Researcher: The surface in question is a mostly helical patch on a hydrogenase maturation protease from Slackia, where small, aromatic and charged residues lie close together. The binder is a nanobody.

The target sequence is: MYLDAKFEQLAEYDAAIAGDVDADACIVGFGELPDQVFSALRAACAGIGMPDPVIVDVSLVGEPAHATFVVEALDPAAIIVADGIAAAMLSDGYHAKLPLNAATRLLGRPFVAFESFQGDLSDDELKQRDWALIKTLKRA

The starting binder is: EVQLQASGGGLVQAGGSLRLSCAASRSLLDFYSMGWYRQAPGKQRELVASINSDGSTKYPDSVKGRFAISRDNAENTVYLQMNSLKPEDTAVYYCNTRDGFGTEFWGQGTQVTVSS

Predicted starting complex, target first:
């Protein structure tokens, strides 16, 4: 068993977290990511030099404050939020306005949130916009 | 919708040169990579040149030193300069682009025929 302090902090939320807790990129969604969403976001993360992202399902953490605890304990270099429900939950937990379909910084960390990344995948122009937004997460 | 229009093929003598063009309906900056592939009758399609968004290029050994990929972002056009052409280079040449989510877009092919 790995006994890293980060692992111990996150043990209560193990069911909500998939992947490497030390990953550079963190994808946040409400509910399990559809396969096509995960595949596309995984490819995008690899394309910006942050392969193998960690995934957080905030439907499994209960309160907004727990979602912020999980994200801060993971301490990722960049955050991608796949849907507006997850974004609203993080907005509540951080007490911050988090714009949709836009890039911003969350406590200094590069951050992008989508109202519906899944919906965007069916439209070539929205895909190009979303890719441009994800590119802003690339390390300087 | 992304459209790619390949042109510039034709008949050329061995040792000659040809330049292929691929005009995109969108800014080339929207793509992660762009490339040229070729397919001869009875063979699988193979990569002959690629250029990534950072400008880095890749070529298989069969064309290295003879082919050069380039792009013009102002014209949304990708080029393949083919020098020292050999009969073995005879194929239909296809351009493609790939977005950041792994989706590929393909142009129609342009025939290149190299006579001995």
């Amino acid at each position: 068993m790995y006994l890293d302090a980060k692992f111990e902090q996150l043990a209560e939320y193990d069911a909500a977290i998939a992947g490497d807790v030390d990953a550079d990129a963190c994808i946040v969604g409400f509910g399990e990511l559809p396969d096509q969403v995960f595949s596309a976001l995984r490819a995008a993360c690899a394309g910006i030099g942050m392969p193998d992202p960690v995934i957080v399902d905030v439907s499994l953490v209960g309160e907004p404050a727990h979602a912020t605890f999980v994200v801060e304990a993971l301490d990722p270099a960049a955050i991608i939020v796949a849907d507006g429900i997850a974004a609203a939950m993080l907005s509540d937990g951080y007490h911050a306005k988090l714009p949709l379909n836009a890039a911003t910084r969350l406590l200094g960390r590069p951050f992008v949130a989508f109202e519906s990344f899944q919906g965007d995948l069916s439209d070539d122009e929205l895909k190009q916009r979303d890719w441009a937004l994800i590119k802003t997460l690339k390390r300087a | 919708e992304v459209q790619l229009q390949a042109s510039g093929g034709g008949l050329v003598q061995a040792g000659g040169s040809l330049r292929l063009s691929c005009a995109a309906s969108r800014s080339l900056l929207d793509f992660y990579s762009m490339g040229w592939y070729r397919q001869a009758p009875g063979k699988q399609r193979e990569l002959v040149a690629s250029i990534n968004s950072d400008g880095s290029t890749k070529y298989p050994d069969s064309v290295k030193g003879r082919f050069a990929i380039s792009r013009d972002n102002a014209e949304n056009t990708v080029y393949l300069q083919m020098n020292s052409l050999k009969p073995e280079d005879t194929a239909v040449y296809y351009c493609n682009t790939r977005d950041g989510f792994g989706t590929e877009f393909w142009g129609q092919g342009t025939q290149v025929t190299v006579s001995s």

Modeller: All structures and binding effects here are model predictions, so experiments might show something different. Numbering is sequential along each chain, with no antibody scheme. The starting binder, our first working design, has no reliable placement on the target.

Researcher: How would you characterise the effect of the binder changes Y32N in CDR1 and F101G in CDR3?

Modeller: Predicted binding suffers. Two binding loops each lose an aromatic ring, but neither design is placed firmly enough to identify a lost contact.

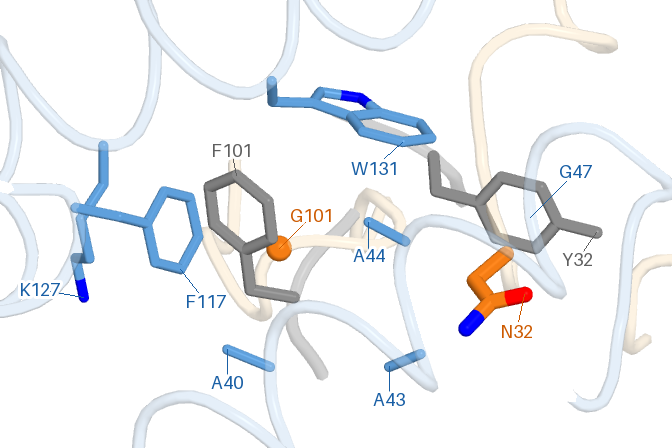
F101G and Y32N with target residues including A40, F117 and W131; old side chains are gray, new ones orange and target residues blue. Throughout, dashed lines are the polar contacts of just the one model drawn; some don't hold up in repeat predictions, and the text doesn't count them.

Researcher: Is Y32F with F101D beneficial, detrimental or neutral?

Modeller: Detrimental, by prediction. Position 32 loses a hydroxyl and 101 trades its ring for an acid. The pose remains uncertain, so contacts offer no explanation.

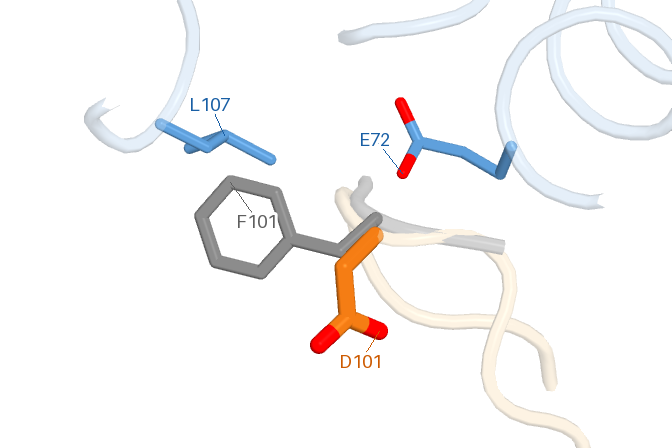
F101D with target E72 and L107, the old binder laid onto the new pose.

Researcher: If we swap in F31W, Y32E and D99M, does the binder hold on any differently?

Modeller: Yes, its predicted hold weakens. CDR1 gains a larger ring and an acid, while CDR3 exchanges an acid for a hydrophobic chain. No dependable pose emerges.

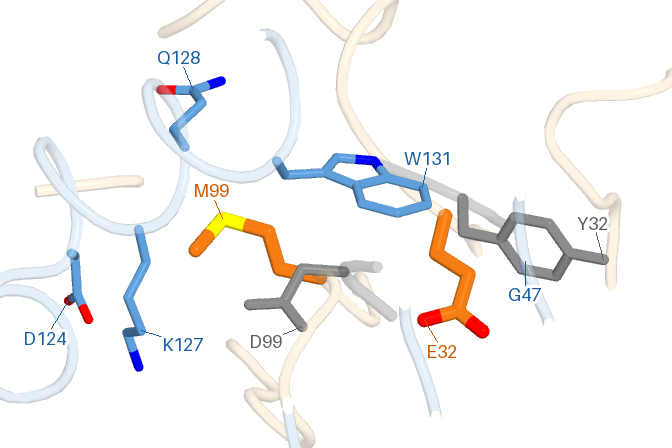
D99M and Y32E with target residues including D124, K127 and W131.

Researcher: Do F31L and G100D compromise binding relative to the working design?

Modeller: Yes, they are predicted to. Leucine replaces a CDR1 ring and aspartate replaces a flexible CDR3 glycine, with no trustworthy interface to show which matters.

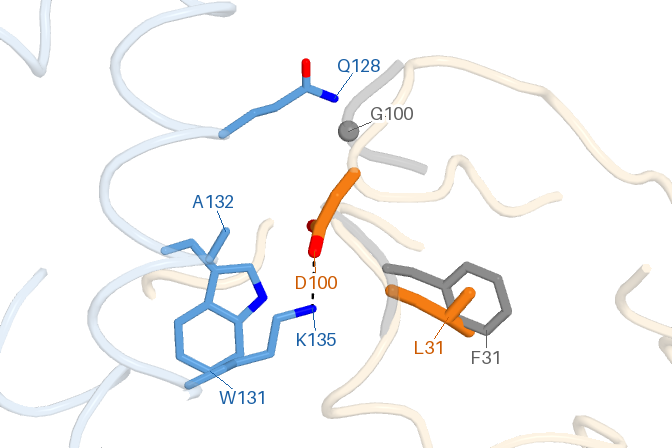
G100D and F31L with target Q128, W131, A132 and K135, the old binder laid onto the new pose.

Researcher: What effect do D30P and F101K have?

Modeller: Modelled binding suffers. Proline restricts the CDR1 backbone and lysine adds positive charge to CDR3, but the placement is still unresolved. The starting binder remains the working design.

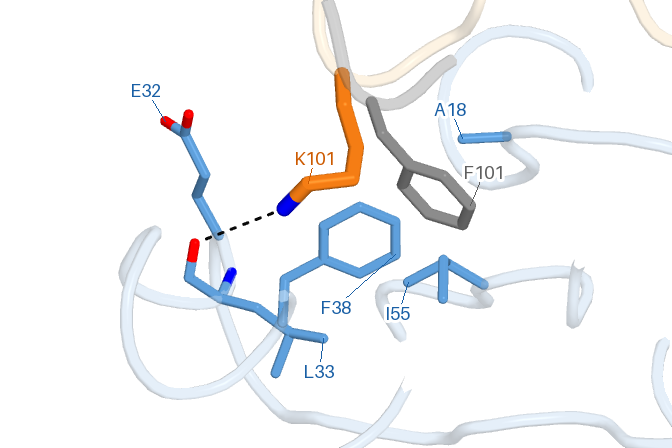
F101K with target residues including E32, L33 and F38, the old binder laid onto the new pose.

Researcher: Which label fits R26Q, L28S and G100W: beneficial, detrimental or neutral?

Modeller: Beneficial in the prediction, and there is now a credible pose. In CDR3, W100 rests against the target's G47 and W131. Glycine has no side chain, so G47 plausibly leaves room for a broad ring beside the target's own tryptophan. In CDR1, Q26 only grazes target E125, and S28 grazes target Q128. W100 looks the likeliest contributor, although this design does not isolate it. All three changes enter the working design.

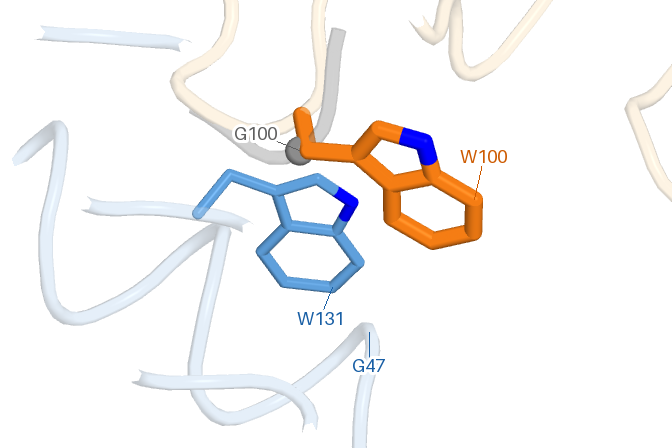
G100W with target G47 and W131.

Researcher: With D30L and W100F swapped in, does the hold change?

Modeller: Yes, the predicted hold is far weaker, and the pose becomes uncertain. The binder's D30 had a salt bridge to target K135, a backbone hydrogen bond to Q128, and both a hydrogen bond and packing with W131. Leucine cannot supply the polar side-chain interactions, and phenylalanine offers less surface than W100. Either loss could matter.

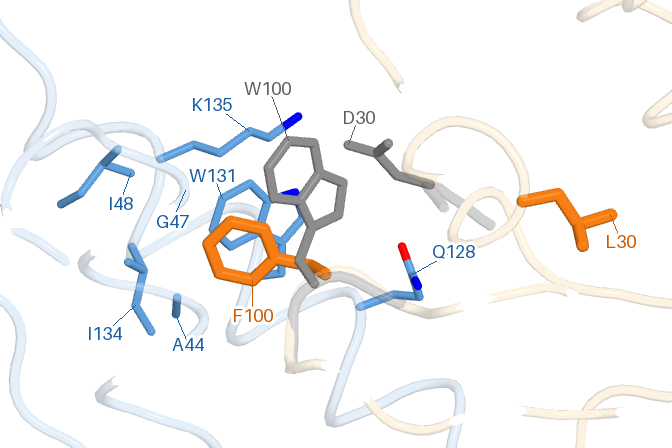
W100F and D30L laid onto the earlier pose, with target residues including G47, W131 and K135.

Researcher: Is binding compromised by D30E and F101L?

Modeller: Yes, severely, in a prediction that no longer settles on a pose. The binder's F101 sat among target A40, A44, F117, K127, D130, W131 and I134. Leucine may fill that largely hydrophobic pocket less well, while glutamate keeps the charge at 30 but may reach too far for its partners. Even conservative changes can be costly together.

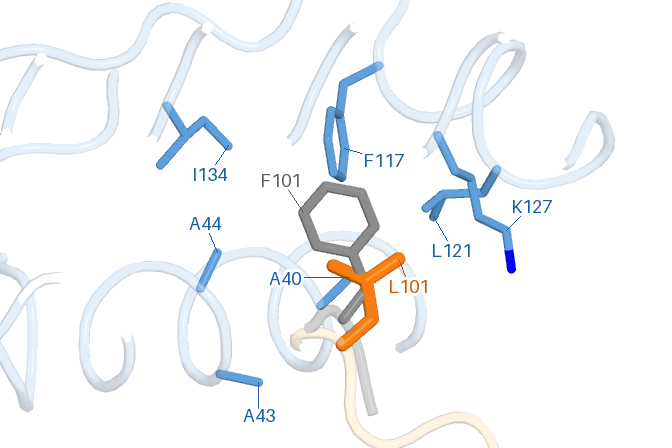
F101L laid onto the earlier pose, with target residues including A40, A44, F117 and I134.

Researcher: Describe the effect of S53V in CDR2 together with W100R.

Modeller: Predicted binding suffers greatly, with no clear placement. The binder's S53 had no lasting contact, so suspicion falls on position 100, where a flexible, charged arginine replaces the ring lying against target G47 and W131.

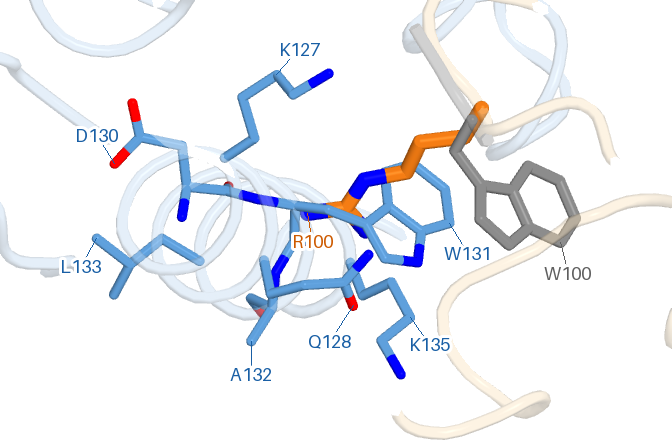
W100R laid onto the earlier pose, with target residues including K127, W131 and K135.

Researcher: How would you label S28N, L29M and W100M?

Modeller: Strongly detrimental, as modelled, and the pose is unreliable. The binder's L29 leaned on target Q128, which S28 only brushed. Methionine keeps position 100 hydrophobic but lacks a flat face, so shape may matter there, though the CDR1 changes could share the blame.

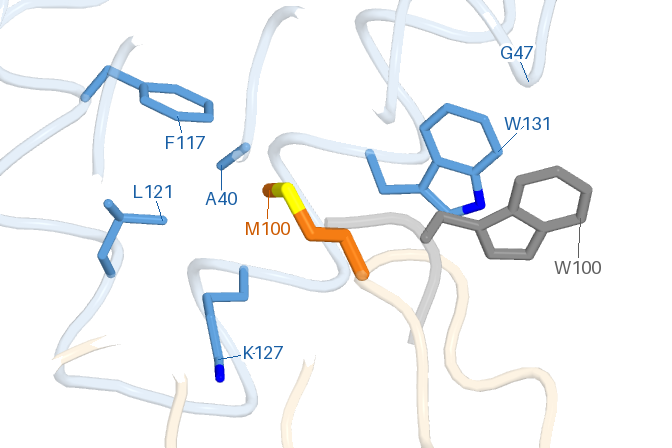
W100M with target residues including G47, F117 and W131.

Researcher: If we substitute S28P and F105V, does the binder grip differently?

Modeller: Yes, it is predicted to lose much of its grip, along with its defined pose. The old contacts hardly explain this: S28 just reached target Q128, and F105 in CDR3 skimmed target D124 and K127. Proline or the smaller valine may disturb loop shape.

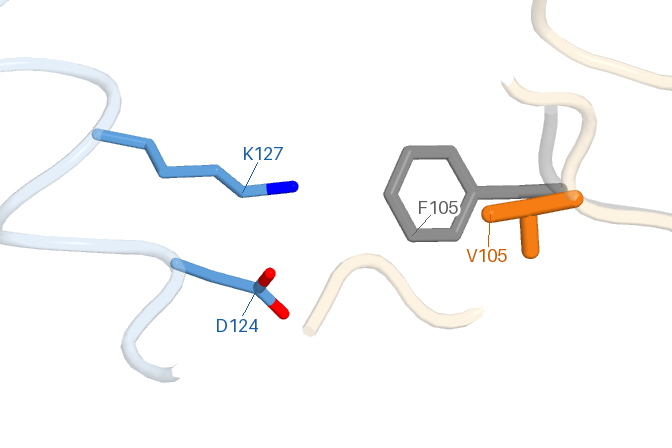
F105V laid onto the earlier pose, with target D124 and K127.

Researcher: Do L29Y and S56I compromise binding?

Modeller: No, they bring a large predicted improvement. Where the binder's L29 met only target Q128, Y29 lies against both D124 and Q128. Tyrosine's longer, polar-tipped side chain may suit this polar stretch of helix. Position 56 in CDR2 makes no persistent contact before or after, which points toward Y29 without excluding a role for I56. Both join the working design.

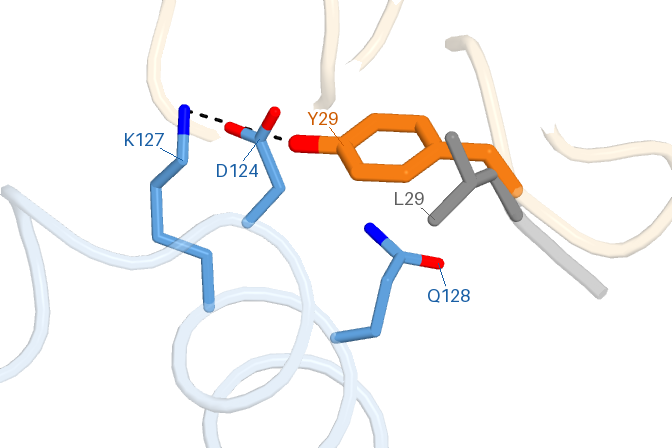
L29Y with target D124, K127 and Q128.

Researcher: What do Y29H, W100F and F105H do to binding?

Modeller: Computed binding suffers badly, and the placement becomes doubtful. In the working design, W100 covers target G47 and W131 and forms a backbone-to-backbone hydrogen bond with target A44, while Y29 and F105 both press on target D124. All three replacements are smaller, so keeping aromatic rings is apparently not enough.

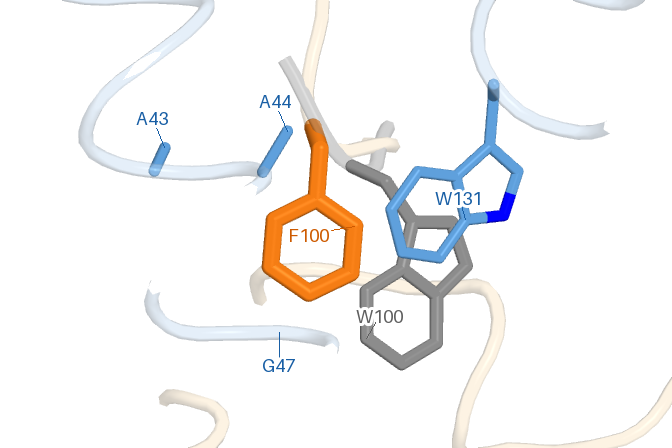
W100F with target A43, A44, G47 and W131.

Researcher: Choose a label for Y29A with W100I.

Modeller: Detrimental by a wide predicted margin, with no secure pose. Alanine removes the ring that spanned target D124 and Q128, and branched isoleucine is probably a poor substitute for a flat ring over target G47. Their effects cannot be separated.

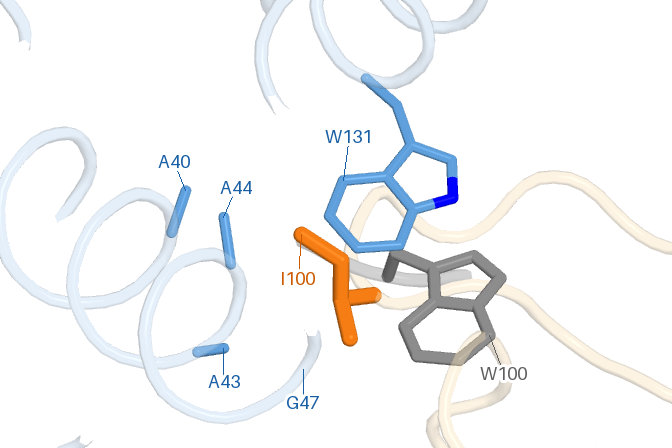
W100I with target residues including A44, G47 and W131.

Researcher: Does the binder hold on differently with Y29H, W100M and G102M?

Modeller: Yes, its expected hold is much weaker, and its position is unclear. Two contacting rings are shrunk or removed. G102 in CDR3 had no regular contact, though replacing glycine could alter how that loop bends. The working design stays as it is.

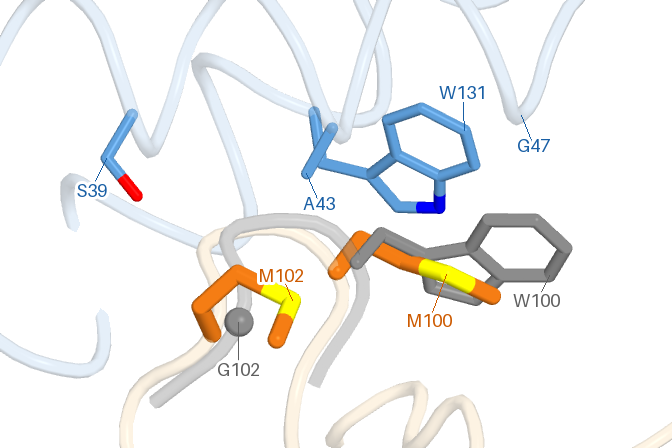
W100M and G102M with target S39, A43, G47 and W131.

Researcher: Do S53D and G102E compromise binding against the working design?

Modeller: No, they are a predicted improvement, and both are kept. The binder's E102 now nestles against target A43, where glycine had no stable contact. No salt bridge appears, so any benefit there may come from added packing. D53, like the serine before it, has no consistent target partner, and its share is unknown.

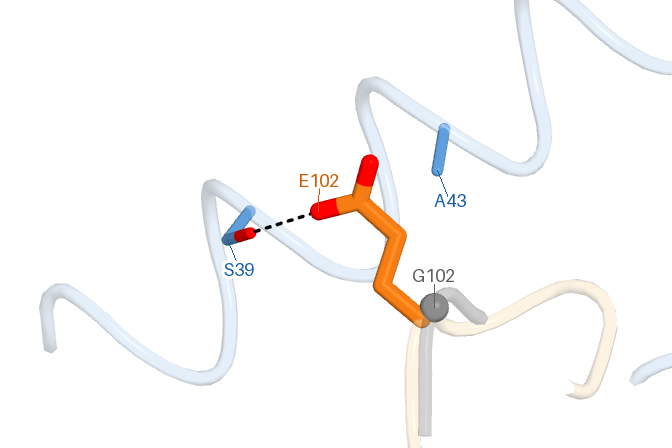
G102E with target S39 and A43.

Researcher: Which design comes out best overall?

Modeller: The one carrying R26Q, L28S, L29Y, S53D, S56I, G100W and G102E. It is predicted to bind far better than the start, with a confidently modelled interface.

Its sequence is: EVQLQASGGGLVQAGGSLRLSCAASQSSYDFYSMGWYRQAPGKQRELVASINDDGITKYPDSVKGRFAISRDNAENTVYLQMNSLKPEDTAVYYCNTRDWFETEFWGQGTQVTVSS

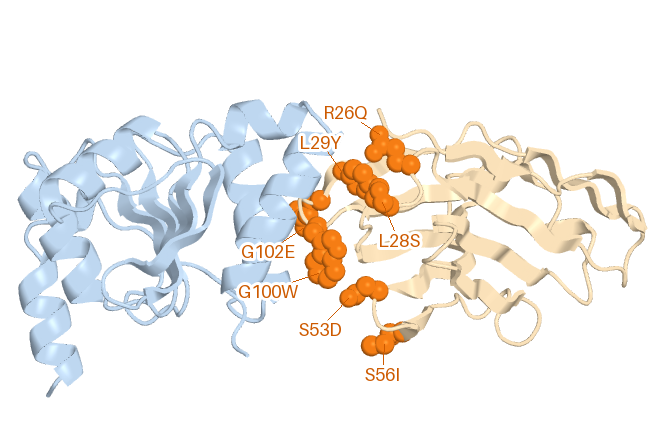
The whole final complex, with the target pale blue, the binder pale orange and side chains that differ from the start as orange spheres.

Researcher: What does this target want from a binder?

Modeller: The predictions favor an aromatic pair in CDR3: tryptophan at 100 against target G47 and W131, and phenylalanine at 101 in the pocket that includes target A40, A44, F117, L121 and I134. Beside them, glutamate at 102 adds packing on target A43.

Around that core, they favor rings and polar partners. Tyrosine at binder position 29 covers target D124 and Q128, and the binder's F105 and framework V2 also meet D124. Aspartates at 30 and 99 pair with target K135 and K127 respectively, and the binder's T103 hydrogen bonds to K127. Framework E1 touches target D124 too, although their like charges may repel.

The predictions argue against replacing W100 with smaller or charged side chains, shrinking the rings at 29, 101 or 105, exchanging D30 even for glutamate, or putting proline at 28. Because every change comes with others, these preferences are inferences, and keeping W100 has the most repeated support.